Q: What is the target, and where is its site?

A: It is an archaeal HTH arsR-type domain-containing protein, and the site spans helices, strands and connecting loops. Every structure and outcome here is computed, and none is measured.

Q: The target sequence is: MLKAKVFKALSDPVRLKILTHLRNGEKCVCEIVPYIGIPQPLVSRHLAILKRCGLVKNRKMGNRRLYFVTDPAIFKIIDAVNDDLLSALLKHAVEQIV

The starting antibody Fv, numbered sequentially along each chain, is: VH: DVQLQESGPGLVKPSQSLSLTCSVTGYTSTAGTVENWIRQFPGNKLEWMGYIASGRYVSYNPSLKNRVSITRDTSKNQFFLKLNSVTAEDTARYYCTRNGGSSIYWGQGTLVTVSA VL: DIVMTQSQKFMSTSVGDRVSITCKASQNVDLELAWYQQKPGQSPKLLIYSATNRYTGVPDRFTGSGSGTDFTLTINNMKSEDLADYFCQQMYKSHRTFGAGTKLELK

Computed backbone of the complex, before any changes:
């Protein structure tokens, strides 16, 4: 598994929001869709991207599929990009352009 | 339907270890679950102590991380809290909880008093 | 750590009132916020998850609202059985934190 493949999967605001929601345990698509607020086919596409890189799995429970994070250690990476870092990076970027 | 029940000694002497068991009935699969220990002090303050999630991944409250451990026995549908070197300040009602699906399930809680 | 602040420790109210309990997070928690009701001698009971979703069996007079840092639990047409402690909890980060609670009392 290449690091770039993992970062590419994380480089989307919808997928980051899905992962944050799944931090609190498995969810069905029926719950994820209203939480994200976009049409179900688009949510399913994002889940497939996360699944193909191994960040999430699903399992059947009756007629529903429940999605969950495979290794919660991924949140150490996500949480490292915090508000202090983002503010610093934005300040540096603005100083260079304008 | 998921049910959680705490068990363990209600009285522990200072400097000893507190050990609690959470027994899970109903839906017992741990895939996609986050299982927590939370305590409530006299005066009603709630404190998250830690969780165990997929596989053996644990996360602990930093204020407790040198004293707390959380483990799981999937064959018995149980998970466990151990808190070392207890003092009177650890006197609280201890709850186990599980996050899964659209719910957060709580046990009834067990009172643990730390006293000589 | 994300500090959850419930600035109202006690609230005096009457049956039939509309009651709003606030919870402020020290940093963004998106919608990863739960509300609990706790009566004496009982465990906390889930009322609202994901900031706005009522848990199964919770009466529709309970409404959660807000996102990010500012959250509100509203009880419309308050009933005597709603006298309890109310807690918010963020689950945005692994280190989960709770508000100190708001106790509803009769006037």
């Amino acid at each position: 598994m290449l690091k770039a493949k993992v970062f590419k999967a994380l480089s989307d605001p919808v997928r980051l929001k899905i992962l944050t929601h799944l931090r609190n345990g498995e969810k069905c698509v029926c719950e994820i869709v209203p939480y994200i607020g976009i049409p179900q086919p688009l949510v399913s596409r994002h889940l497939a991207i996360l699944k193909r890189c191994g960040l999430v799995k699903n399992r059947k429970m009756g007629n529903r599929r429940l999605y969950f994070v495979t290794d919660p250690a991924i949140f150490k990476i996500i949480d490292a990009v915090n508000d202090d870092l983002l503010s610093a990076l934005l300040k540096h970027a603005v100083e260079q352009i304008v | 339907d998921v049910q959680l029940q705490e068990s363990g000694p209600g009285l522990v002497k200072p400097s000893q270890s507190l050990s609690l068991t959470c027994s899970v009935t109903g839906y017992t699969s741990t895939a996609g679950t986050v299982e927590n220990w939370i305590r409530q002090f006299p005066g009603n303050k709630l404190e998250w102590m830690g969780y165990i999630a997929s596989g053996r991944y644990v996360s602990y409250n930093p204020s407790l991380k040198n004293r707390v451990s959380i483990t799981r026995d999937t064959s018995k549908n149980q998970f466990f809290l151990k808190l070392n070197s207890v003092t009177a300040e650890d006197t609280a009602r201890y709850y186990c909880t599980r996050n899964g699906g659209s719910s957060i399930y709580w046990g009834q809680g067990t009172l643990v008093t730390v006293s000589a | 750590d994300i500090v959850m602040t419930q600035s109202q420790k006690f609230m005096s109210t009457s049956v039939g009132d509309r009651v709003s309990i606030t919870c402020k997070a020290s940093q963004n928690v998106d919608l990863e916020l739960a509300w609990y009701q706790q009566k004496p001698g009982q465990s906390p009971k889930l009322l609202i998850y994901s900031a706005t979703n009522r848990y199964t069996g919770v009466p529709d007079r309970f409404t959660g609202s807000g996102s990010g840092t500012d959250f509100t639990l509203t009880i419309n047409n308050m009933k005597s059985e709603d006298l309890a402690d109310y807690f918010c909890q963020q689950m945005y980060k692994s280190h989960r934190t709770f508000g100190a609670g708001t106790k509803l009392e009769l006037k």

Take lysine in place of both heavy-chain Ser102 and light-chain Glu32, and valine in place of light-chain Tyr92. The serine hydrogen-bonds to target Glu31, the glutamate to target His21, Asn24 and Tyr35, and the tyrosine rests on target Thr20. Is predicted binding lower or higher?

A: Lower, with no reliable pose. Lysines probably suit that polar network poorly. The start remains the incumbent, the best design so far.

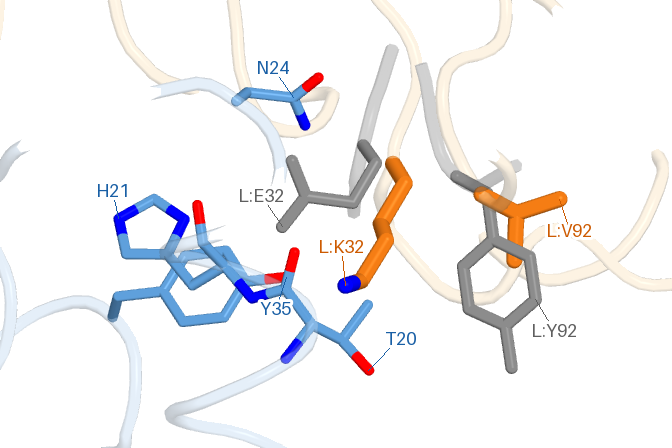
Light-chain Glu32 to lysine and Tyr92 to valine, overlaid on the earlier pose, with old side chains gray, new ones orange, and target Thr20, His21, Asn24 and Tyr35 blue. Only one of the repeated predictions is pictured each time, with dashes for its possible hydrogen bonds; the text follows the consensus of the predictions, so the two can differ.

Q: Would glutamine in place of heavy-chain Ala31 and tyrosine in place of light-chain Met91 improve our hit? The alanine grazes target Glu26, Arg59 and Phe68; the methionine lies against target Asn24.

A: No, a large predicted setback. The pose is uncertain, but bulkier side chains may crowd the site.

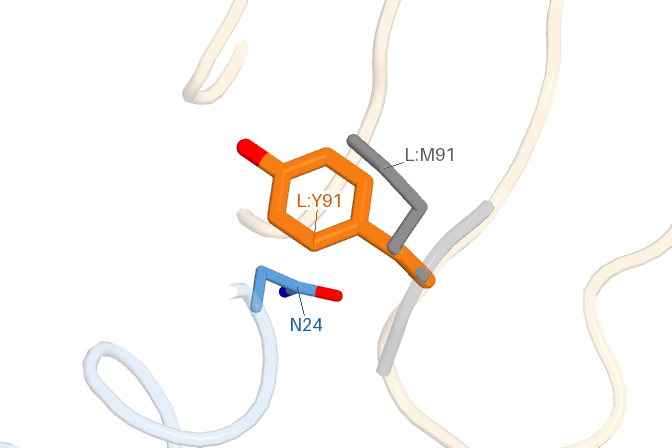
Light-chain Met91 to tyrosine, overlaid on the earlier pose beside target Asn24.

Q: Is serine in place of heavy-chain Gly101, with glutamine in place of light-chain Ser94, harmful or helpful? The glycine's backbone bonds to target Glu26 and Lys27; the old serine brushes target Arg23.

A: Helpful, by prediction, so this becomes the incumbent. The glycine's bonds go, but glutamine settles against target Arg23 and the first heavy-chain loop gains packing with target Gly25 and Phe68, perhaps outweighing that loss.

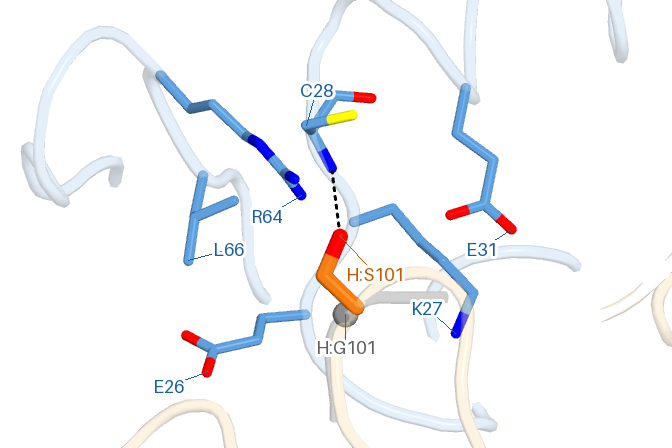
Heavy-chain Gly101 to serine, near target Glu26, Lys27, Glu31 and Leu66.

Q: Is binding lower or higher with tyrosine in place of heavy-chain Ala53 and arginine in place of light-chain Tyr49, a framework residue? The originals just reach target Pro72 and Glu31, respectively.

A: Higher, as modelled, and both are kept. Tyrosine hydrogen-bonds to the target backbone at Leu22 and Val69 and covers Pro72. Arginine forms a salt bridge with target Glu31, despite positive Lys27 nearby. Both seem to turn marginal contacts into real ones.

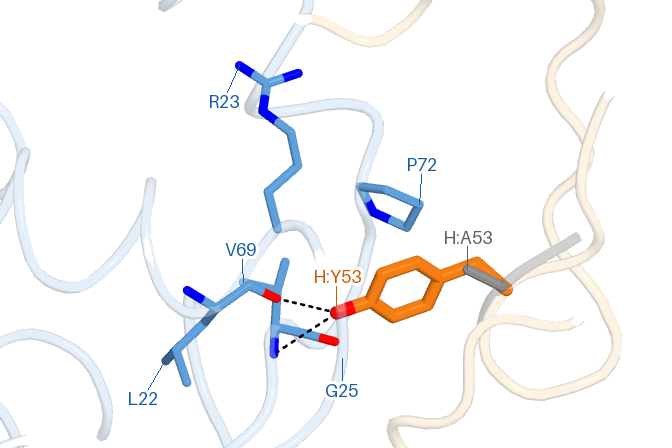
Heavy-chain Ala53 to tyrosine, near target Leu22, Val69 and Pro72.

Q: Would histidine in place of heavy-chain Thr33 and glutamate in place of light-chain Tyr92 improve on that? The threonine skims target Glu26; the tyrosine meets target Thr20 and Arg23.

A: No, it's predicted to be a lateral change, so the incumbent stays. Histidine bonds to target Glu26 and Arg59, but losses elsewhere, including the Thr20 packing, may cancel the gain.

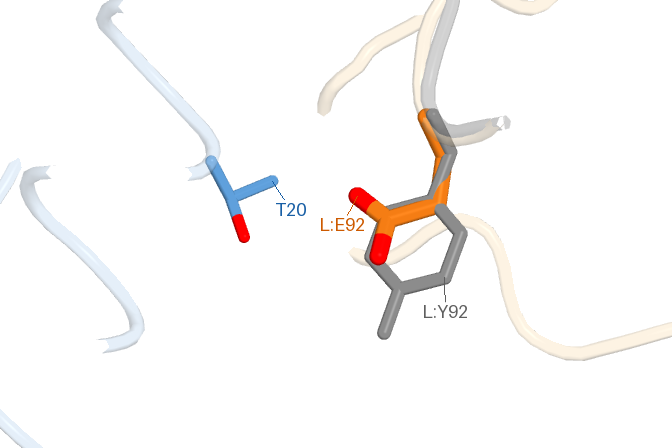
Light-chain Tyr92 to glutamate, beside target Thr20.

Q: Is leucine in place of heavy-chain Gly32, with asparagine in place of heavy-chain Tyr53, harmful or helpful? The glycine pairs backbones with target Glu26; the tyrosine engages target Leu22, Val69 and Pro72.

A: Very harmful, the prediction suggests, and no dependable pose emerges. Leucine may not fit, and asparagine probably lacks the ring's reach.

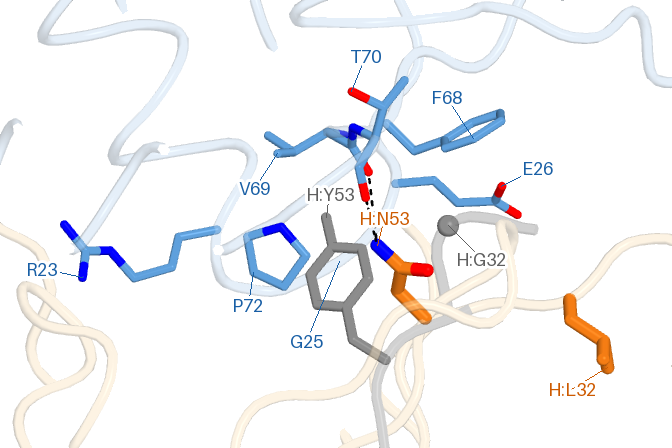
Heavy-chain Gly32 to leucine and Tyr53 to asparagine, near target Glu26, Val69 and Pro72.

Q: In the light chain, take proline in place of Leu31, glutamine in place of Met91 and threonine in place of Gln94. These contact target Tyr35, Asn24 and Arg23, respectively. Is binding lower or higher?

A: Lower, by prediction. Each position keeps its partner, but the new glutamine holds target Asn24 only through a backbone bond. Losing methionine's packing may be the cost.

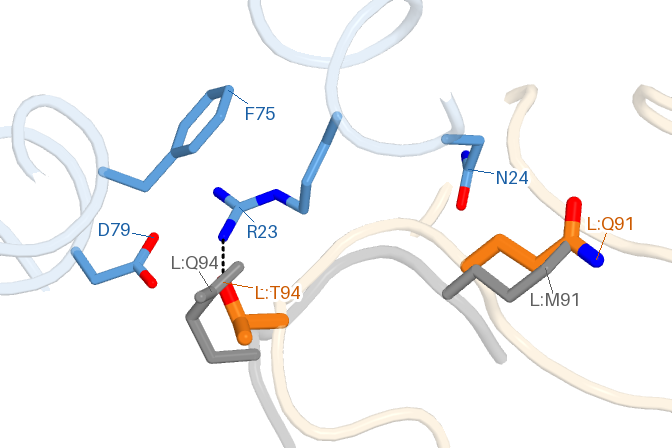
Light-chain Met91 to glutamine and Gln94 to threonine, near target Arg23 and Asn24.

Q: Would histidine in place of heavy-chain Ser29, alanine in place of light-chain Ser50 and glycine in place of light-chain Tyr92 improve our hit? In order, the originals graze target Arg59, abut Tyr35 and cover Thr20.

A: Yes, a predicted improvement and the new incumbent. Histidine hydrogen-bonds to target Glu26 and Arg59, alanine preserves the Tyr35 contact, and glycine gives up the ring's packing. Histidine's bridge is a plausible cause, though not isolated.

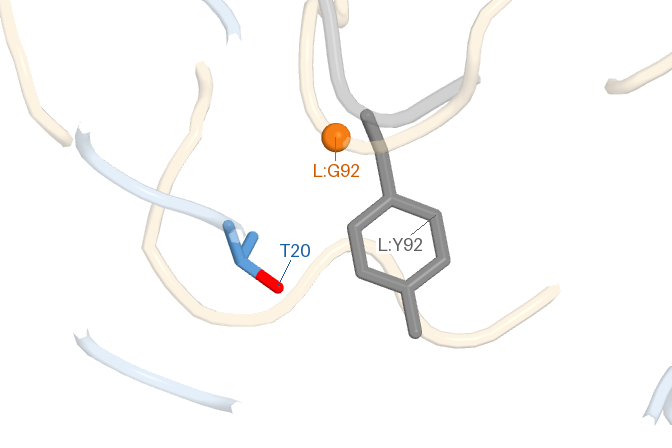
Light-chain Tyr92 to glycine, beside target Thr20.

Q: Is restoring alanine in place of heavy-chain Tyr53 and tyrosine in place of light-chain Arg49 harmful or helpful? The current pair holds target Leu22, Val69, Pro72 and Glu31.

A: Very harmful, as computed. The ring's hydrogen bonds and the salt bridge vanish, which supports the pair's value without separating their contributions.

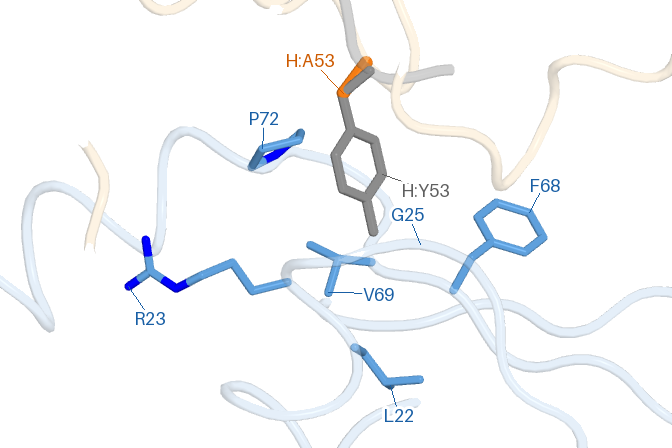
Heavy-chain Tyr53 to alanine, near target Leu22, Val69 and Pro72.

Q: In the heavy chain, take tyrosine in place of His29, aspartate in place of Gly32 and glutamine in place of Asn99. The first two bond to target Glu26, the third to target Asn24's backbone. Is binding lower or higher?

A: Far lower, by prediction, without a trustworthy pose. Aspartate might repel target Glu26, and every replacement adds bulk.

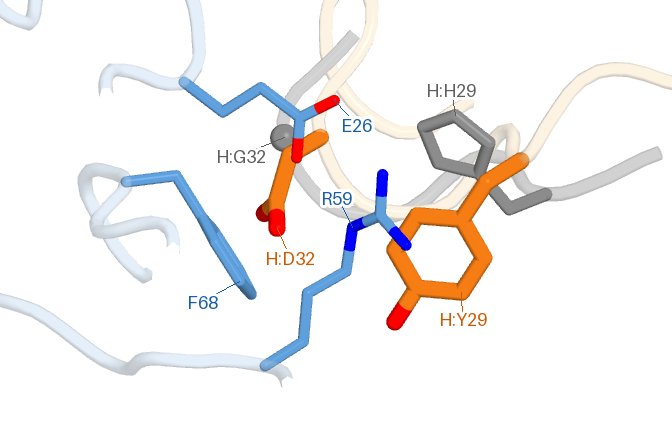
Heavy-chain His29 to tyrosine and Gly32 to aspartate, overlaid on the earlier pose near target Glu26, Arg59 and Phe68.

Q: Would tyrosine in place of light-chain Glu32 and serine in place of light-chain Lys93 beat the incumbent? The glutamate bonds to target His21, Asn24 and Tyr35; the lysine brushes target Arg23.

A: No, a modelled setback. Serine stays peripheral, while tyrosine leans on target Thr20 and His21, apparently a poor trade for hydrogen bonds. The salt bridge to target Glu31 also goes.

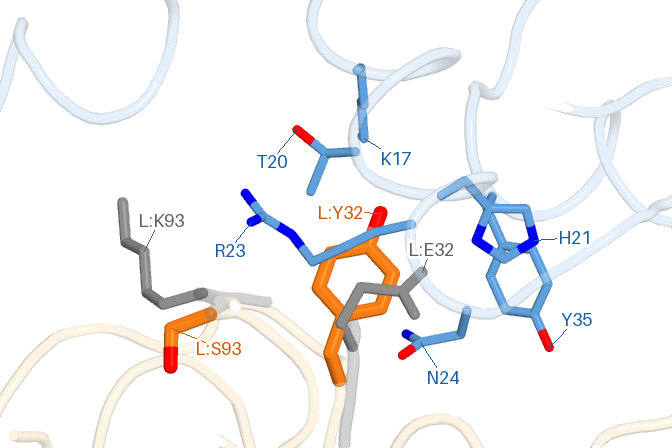
Light-chain Glu32 to tyrosine and Lys93 to serine, near target Thr20, His21, Arg23, Asn24 and Tyr35.

Q: Is proline in place of heavy-chain Tyr51, with asparagine in place of heavy-chain Tyr53, harmful or helpful? The first ring skims target Pro72; the second presses against it and Val69.

A: Harmful, the prediction suggests. Neither replacement keeps a stable contact, and a new salt bridge from heavy-chain Arg56 to target Asp71 seemingly cannot compensate.

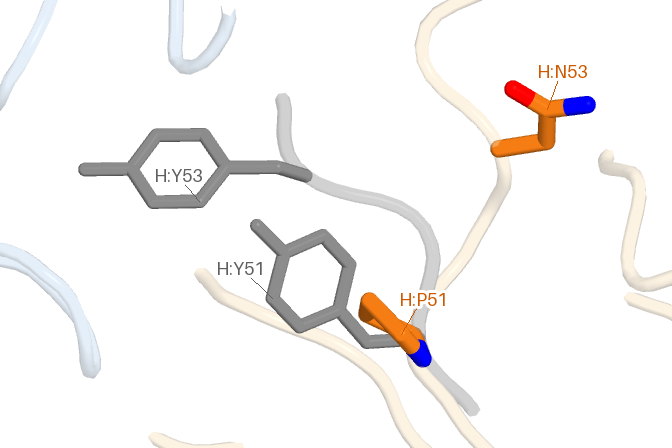
Heavy-chain Tyr51 to proline and Tyr53 to asparagine, with the old binder overlaid on the new pose.

Q: Is binding lower or higher with proline in place of heavy-chain Gly32 and glycine in place of light-chain Asp30? The old glycine bonds to target Glu26's backbone; the aspartate grazes target Thr20 and Tyr35.

A: Lower, as computed. The new glycine makes no lasting contact. Proline meets target Phe68 but loses the backbone bond, perhaps because it is rigid and has no amide hydrogen.

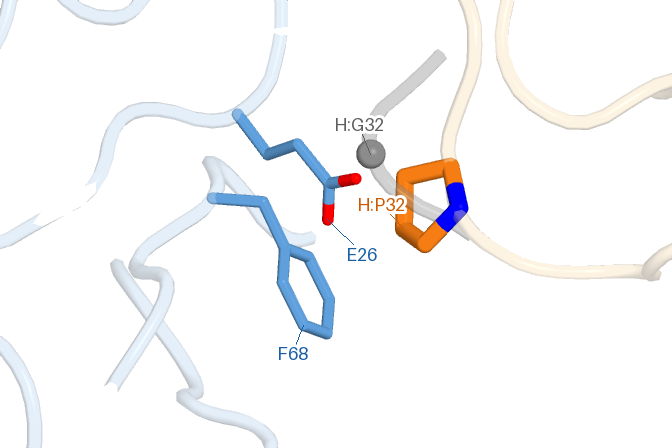
Heavy-chain Gly32 to proline, near target Glu26 and Phe68.

Q: Would tyrosine in place of heavy-chain His29 and glutamate in place of light-chain Gly92 improve our hit? The histidine links target Glu26 and Arg59; the glycine hardly reaches target Thr20 and Arg23.

A: No, a predicted setback. Glutamate gains a backbone bond to target Arg23, but tyrosine finds no steady partner, so the missing histidine bridge probably matters.

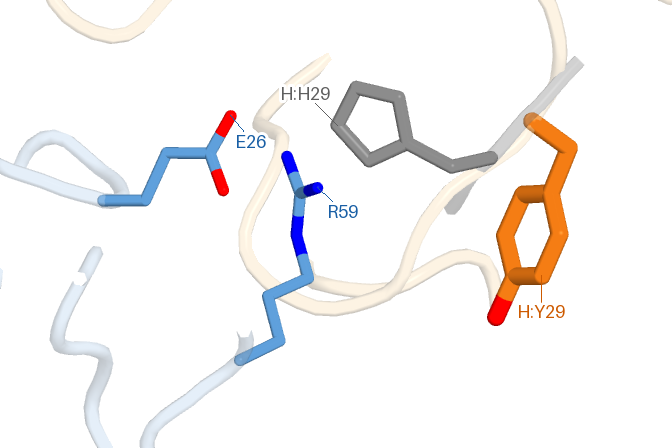
Heavy-chain His29 to tyrosine, near target Glu26 and Arg59.

Q: Take arginine in place of both heavy-chain Tyr53 and light-chain Gly92, and glutamate in place of light-chain Ala50. The originals sit by target Val69, Arg23 and Tyr35, respectively. Harmful or helpful?

A: Very harmful, as modelled, despite new light-chain salt bridges to target Lys27 and Asp79. Likely costs are the tyrosine's lost hydrogen bonds and repulsion between light-chain Arg92 and target Arg23.

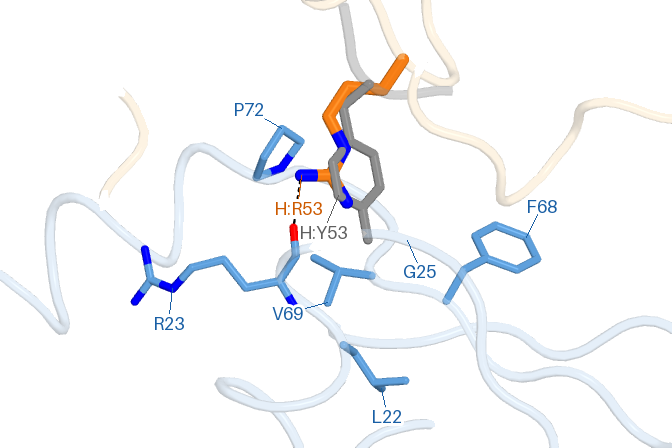
Heavy-chain Tyr53 to arginine, near target Leu22, Arg23, Val69 and Pro72.

Q: Is binding lower or higher with asparagine in place of heavy-chain Tyr57 and glycine in place of heavy-chain Ser101? The tyrosine rests on target Asp71 and Pro72, the serine on target Glu26 and Leu66.

A: Lower, by prediction. Packing against target Asp71 and Leu66 disappears, suggesting the smaller residues leave gaps.

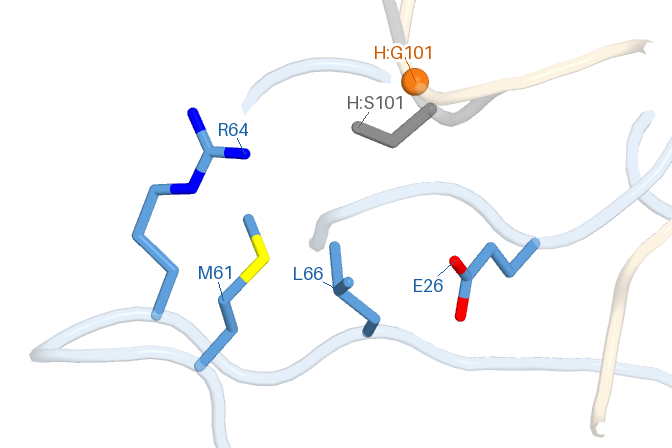
Heavy-chain Ser101 to glycine, near target Glu26 and Leu66.

Q: Which design is best overall?

A: The variant carrying heavy-chain His29, Tyr53 and Ser101 with light-chain Arg49, Ala50, Gly92 and Gln94. It is predicted to bind far better than the start: VH: DVQLQESGPGLVKPSQSLSLTCSVTGYTHTAGTVENWIRQFPGNKLEWMGYIYSGRYVSYNPSLKNRVSITRDTSKNQFFLKLNSVTAEDTARYYCTRNGSSSIYWGQGTLVTVSA VL: DIVMTQSQKFMSTSVGDRVSITCKASQNVDLELAWYQQKPGQSPKLLIRAATNRYTGVPDRFTGSGSGTDFTLTINNMKSEDLADYFCQQMGKQHRTFGAGTKLELK

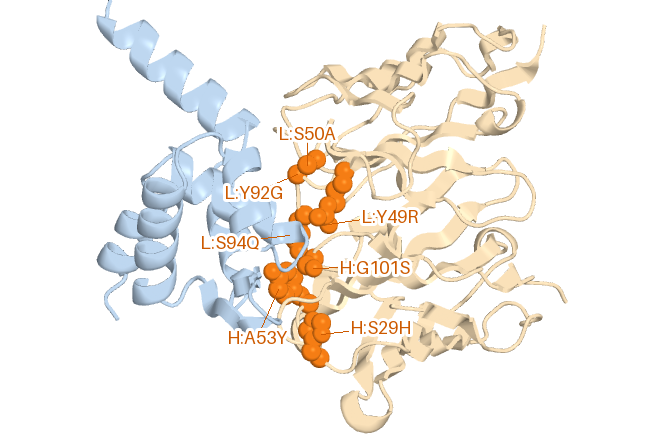
The final complex, target pale blue and binder pale orange, with side chains differing from the start as orange spheres.

Q: What does this target want from a binder?

A: The changes come in groups, so individual roles are inferred. In the heavy chain, the predictions favor histidine at 29 bridging target Glu26 and Arg59, glycine at 32 for backbone pairing, tyrosines at 53 and 57 around target Pro72, and serine at 101.

In the light chain, they favor hydrogen-bonding glutamate at 32 and flexible, nonpolar methionine at 91 around target Asn24, arginine at 49 facing target Glu31, and glutamine at 94 for target Arg23. Position 92 needs no ring.

They argue against replacing heavy-chain Gly32 or Tyr53, trading hydrogen-bond networks for bulk, and adding salt bridges at the expense of established contacts.